# Designing a minibinder against a bacterial acyltransferase

The target is acyl-[acyl-carrier-protein]--UDP-N-acetylglucosamine O-acyltransferase, which begins lipid A synthesis in bacteria.

Target sequence: MTRIDPKAVVDPSAELDEGVTVGPFTVIGPDVQVGAGTRVGPHVVINGPTRLGRNNRIHPFASIGDDPQDKKYAGEPTRLEIGDDNVIREYVTLNRGTPEAGGLTRLGDRNWIMAYSHVAHDCRLGNDITFANSASLAGHVDVEDHAILGGFALVHQFCRIGAYAFCGFGSVINRDVLPFTTVSGHMAQPHGINVVGLRRHGMGPERIRELKRAYRLIFKSGKRLDDALEELRLLGKENPDLEHLAAFIAASNRGILR

The site is largely helical, and the minibinder meets it with two helices of its own.

Starting design: GGNSPEEIAKLDAMIKVLKKEYDKLLDQMLDIDDKLDAINRDVEAAGYESDEAKAKKKELKAKLAVLEAKANKPAAQMMMLDAMKMQ

The target presents a basic stretch (R209, K212, R213, R216, K220) and a patch where E230 and E231 adjoin hydrophobic L234 and L235. All structures and outcomes here come from computer modelling, and none is measured. Each mutant is built on, and compared with, the working design: the best so far.

## L26->I + L30->Q + D82->N

The binder's L26 and L30 lie against the basic stretch, while its D82 touches target L234 and pairs with target K237. What happens when all three change?

The mutant comes out behind in the prediction, and the model cannot place it reliably. Polar glutamine may cover the target's arginine stems poorly, but no substitution can be singled out.

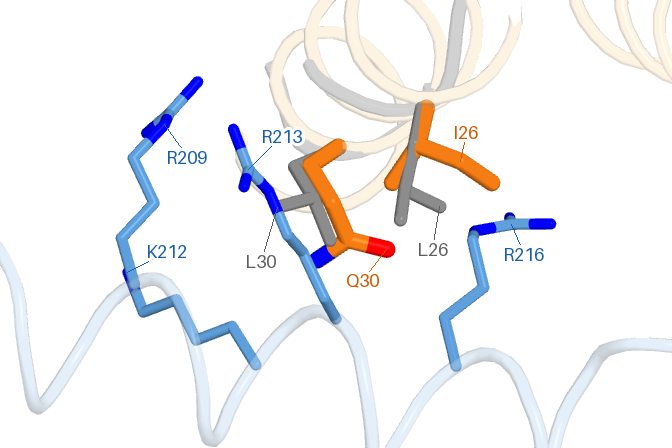
L30->Q + L26->I, superimposed on the earlier pose near target R209, K212, R213 and R216, with old side chains gray, new ones orange and target residues blue. Here and below, any dashes link polar atoms that lie close in one sampled model; the discussion ignores those that don't recur across predictions.

## L64->I

On the binder's second helix, L64 rests against target R216. Does an isomer make a difference?

Predicted affinity rises, and L64->I joins the working design. Isoleucine only grazes R216. Elsewhere, binder K19 gains a salt bridge to target E210, while binder D34 loses one to target K212. These contacts leave the gain largely unexplained.

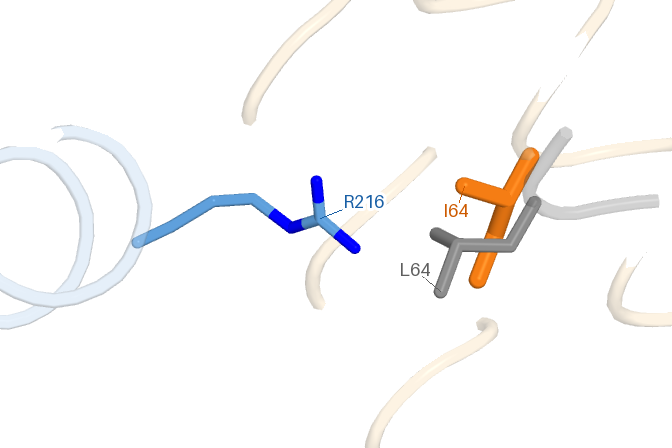
L64->I beside target R216.

## K19->E

On the binder's first helix, K19 pairs with target E210 and touches L235, but sits near the like-charged R213. What does reversing its charge do?

The calculation disfavors it. Glutamate finds no lasting partner, the pose shifts, and binder Y22 loses target E231 and L235. New salt bridges to target K212 and K220 apparently cannot compensate.

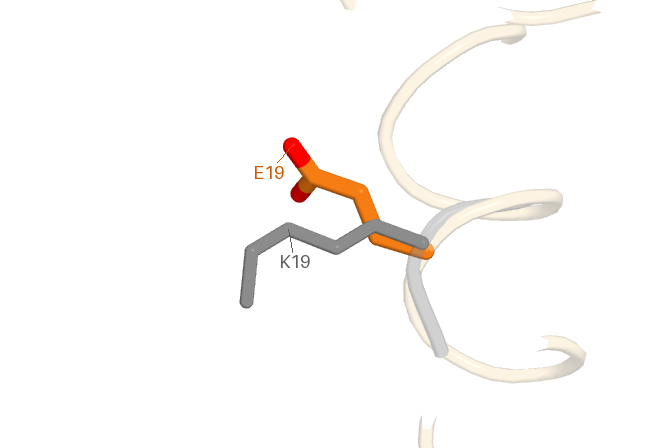
K19->E, with the old binder superimposed on the new pose.

## D23->Q + D27->S + M29->Q

The binder's D23 and D27 form salt bridges with target R213, and its M29 leans on target R216. How do neutral polar replacements fare?

Together they are predicted to diminish binding. Q23 touches target L235, S27 hydrogen-bonds to R209 and R213, and Q29 to R216. Neutral hydrogen bonds probably repay too little of the lost charge attraction, though the substitutions are not separated.

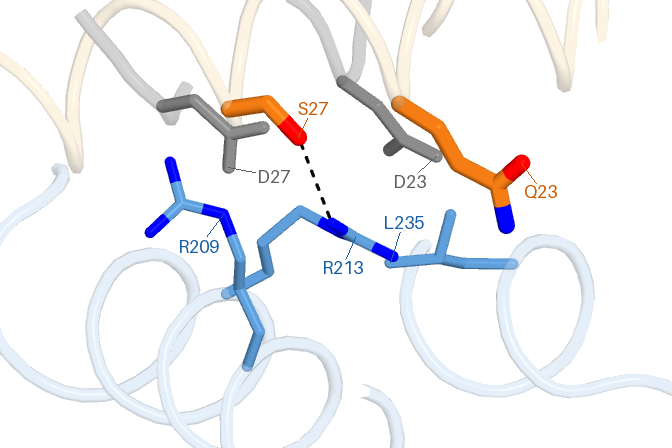
D23->Q + D27->S with target R209, R213 and L235.

## D33->G

Binder D33 bridges the target's R216 and K220. What follows from removing its side chain?

Predicted affinity falls. Glycine holds no persistent contact, so the likely cost is the missing salt bridges, perhaps compounded by glycine's tendency to loosen a helix.

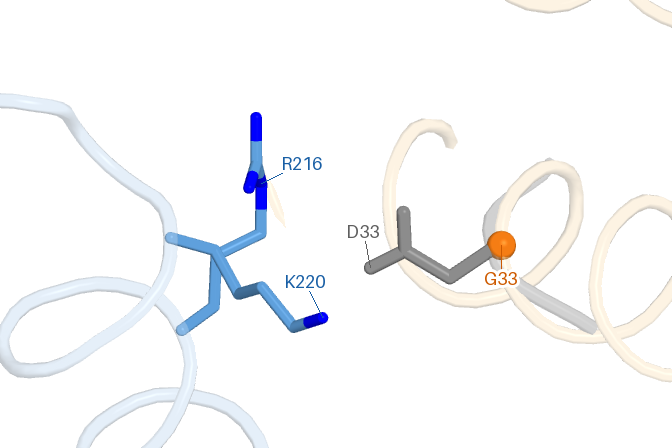
D33->G near target R216 and K220.

## K19->L

Binder K19 still reaches target E210 and L235. How does a purely hydrophobic side chain compare?

This mutant comes out behind in the prediction. Leucine merely brushes target L234 and L235, and binder M78, M79 and D82 each lose a contact. Alongside the glutamate result, this suggests that lysine's long reach and positive tip suit the position.

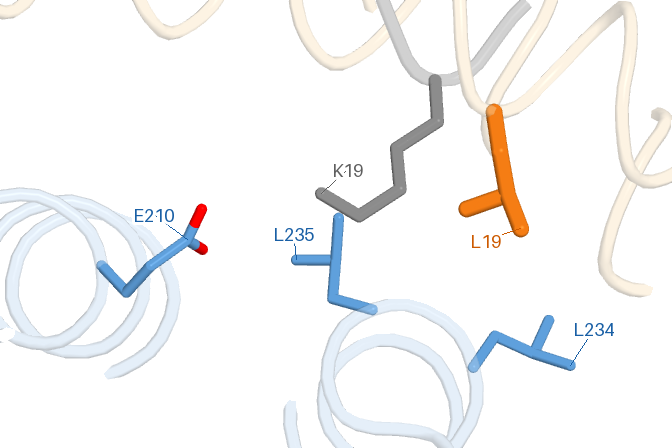
K19->L with target E210, L234 and L235.

## E68->Q

E68, on the binder's second helix, forms a salt bridge with target R216. What is the effect of trading acid for amide?

The substitution is predicted to boost binding and is carried forward. Q68 settles against S221 in a target loop. Since binder D33 already pairs with R216, another acid may add little while being costly to strip of water.

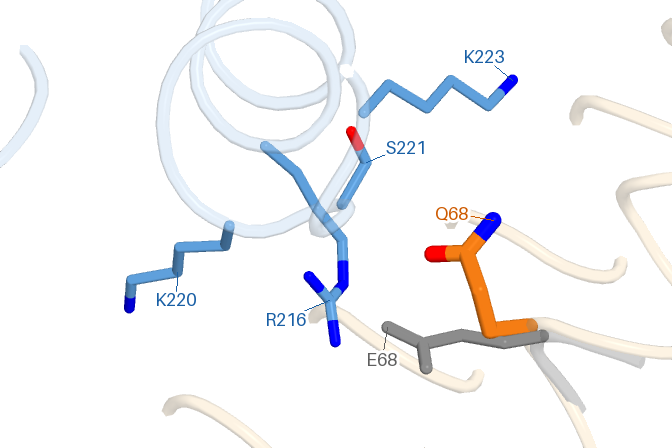
E68->Q among target R216, K220, S221 and K223.

## M78->R

The binder's M78 lies against target L235. What does arginine do here?

The calculation strongly disfavors it. R78 keeps no stable contact, the binder shifts, and its K19 and Y22 both leave L235. A charged group probably fits badly in this hydrophobic cluster.

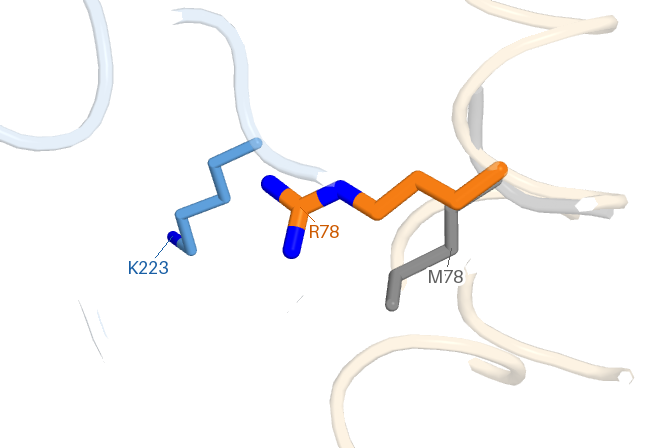
M78->R near target K223, with the old binder superimposed on the new pose.

## K56->R

K56, on the binder's second helix, has no regular target partner. Does the choice of basic residue matter?

Predicted affinity is essentially unchanged, and the working design keeps lysine. Arginine also stays clear of the target, which presumably explains the indifference.

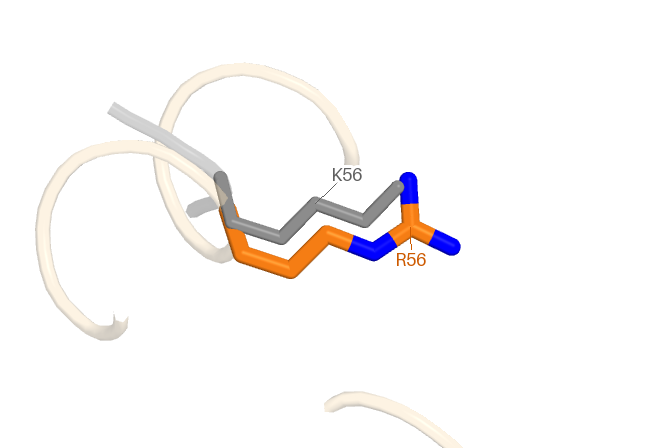
K56->R, with no target residue close enough to draw.

## D31->E + I64->L + Q68->E

Binder D31 currently has no lasting contact, I64 grazes target R216, and Q68 touches target S221. What if the first lengthens and the others revert?

Predicted affinity falls sharply, and no dependable pose emerges. Undoing both earlier gains plausibly contributes, although the share due to D31->E is unknown.

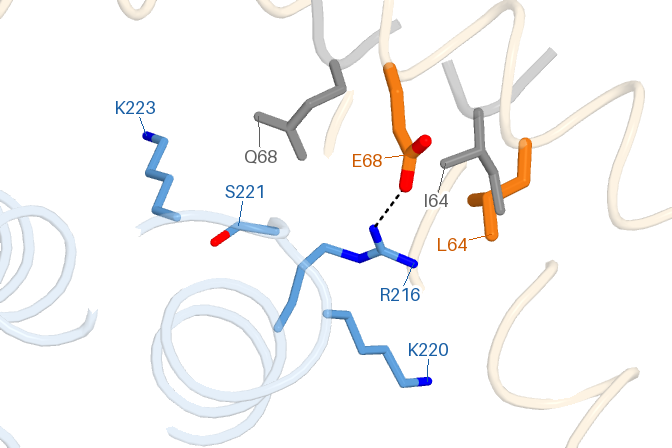
Q68->E + I64->L near target R216, K220, S221 and K223.

## L30->V + M79->V + D82->N

Binder L30 touches target K212 and R216, while M79 covers target E230, E231 and L234. Binder D82 touches target L234 and pairs with K237. Where do two valines and an amide lead?

The mutant comes out far ahead in the prediction and becomes the working design. V30 nestles among target R209, K212 and R213, V79 touches E230, and N82 keeps L234 without the salt bridge. Binder K19 gains a hydrogen bond to the backbone of target L235, and binder Y22 one to target K223.

Smaller side chains may let the helices seat better, but credit belongs to the set. D82->N also appeared in the first mutant, so it guarantees nothing by itself.

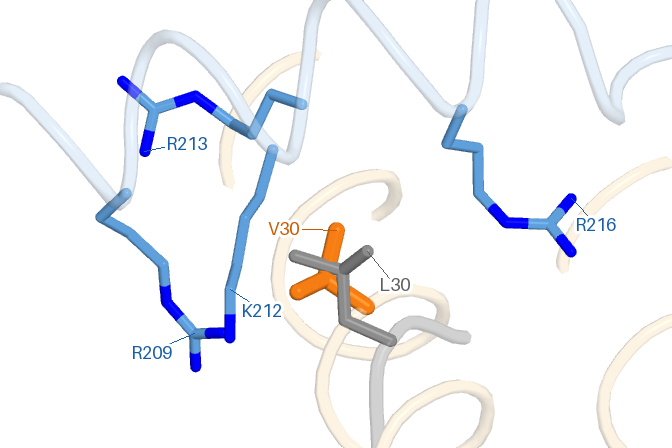
L30->V among target R209, K212, R213 and R216.

## M29->E + D31->Y + D34->S

Binder M29 leans on target R216, D31 now pairs with target R209, and D34 with R209 and K212. What comes of redistributing the charge?

The combination is predicted to diminish binding greatly, and the binder adopts another pose. E29 pairs with target K212 and R216, Y31 finds no consistent partner, and S34 touches target V195. The original acids may help hold the helix in register.

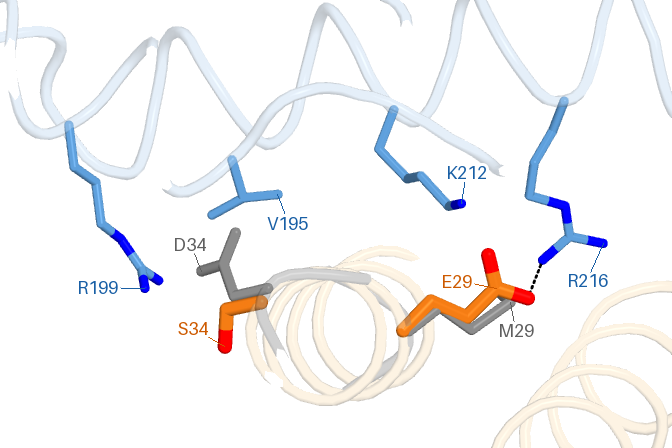
M29->E + D34->S with target V195, R199, K212 and R216, the old binder superimposed on the new pose.

## N72->D

N72, on the binder's second helix, only skims target K223. How does a negative charge there play out?

The prediction hardly moves, and asparagine stays. D72 skims K223 too, apparently too loosely to form a salt bridge.

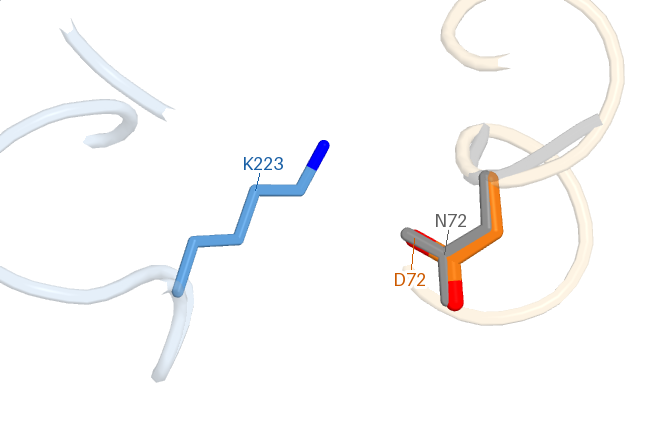
N72->D beside target K223.

## Y22->H

Binder Y22 hydrogen-bonds to target K223 and E231 and lies against E231 and L235. What changes with a smaller ring?

Predicted affinity falls, so tyrosine remains. Histidine retains only the L235 contact, probably because it cannot reach as far as tyrosine's hydroxyl.

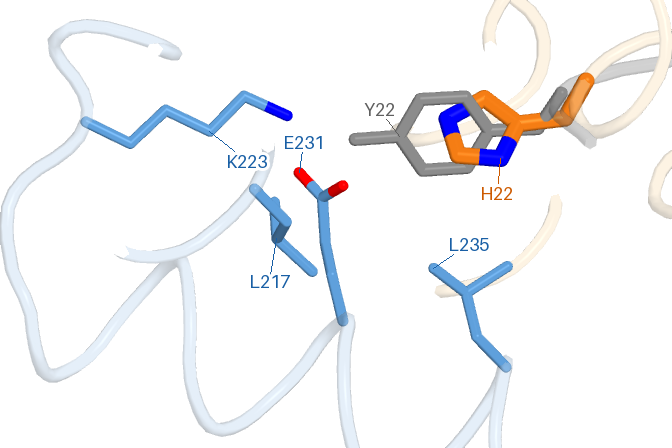
Y22->H with target L217, K223, E231 and L235.

## What the predictions favor

The best design carries L30->V + L64->I + E68->Q + M79->V + D82->N. It comes out far ahead of the start in the prediction, with a confidently modelled interface.

Final design: GGNSPEEIAKLDAMIKVLKKEYDKLLDQMVDIDDKLDAINRDVEAAGYESDEAKAKKKELKAKIAVLQAKANKPAAQMVMLNAMKMQ

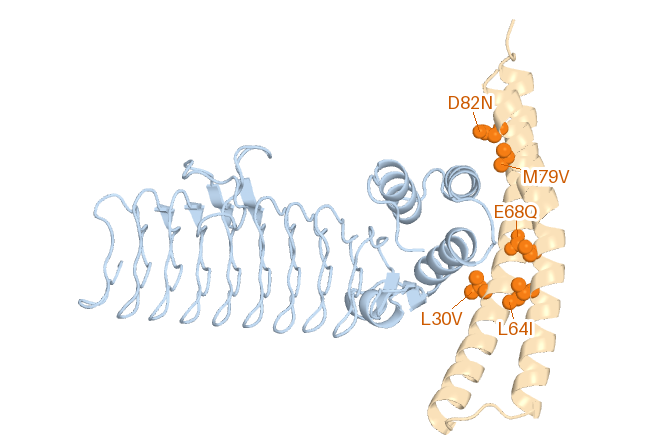
The final complex, with the target pale blue, the binder pale orange and side chains that differ from the start as orange spheres.

Against the target's basic stretch, the predictions favor acids at binder positions 23, 27, 31, 33 and 34, interleaved with nonpolar L26, M29 and V30. Of these acids, only D33 is tested alone.

Around target L235, they favor the binder's long, basic K19, hydrogen-bonding Y22 and hydrophobic M78. The second helix does best with isoleucine at 64, neutral glutamine at 68 and, as a set with V30, compact V79 and N82. Binder positions 56 and 72 tolerate the conservative swaps tried.

The calculation discourages stripping acids from the first helix, replacing K19 with an acid or leucine, shortening Y22, or putting arginine at 78. It also warns against chasing every salt bridge: binder position 68 is predicted to do better without one.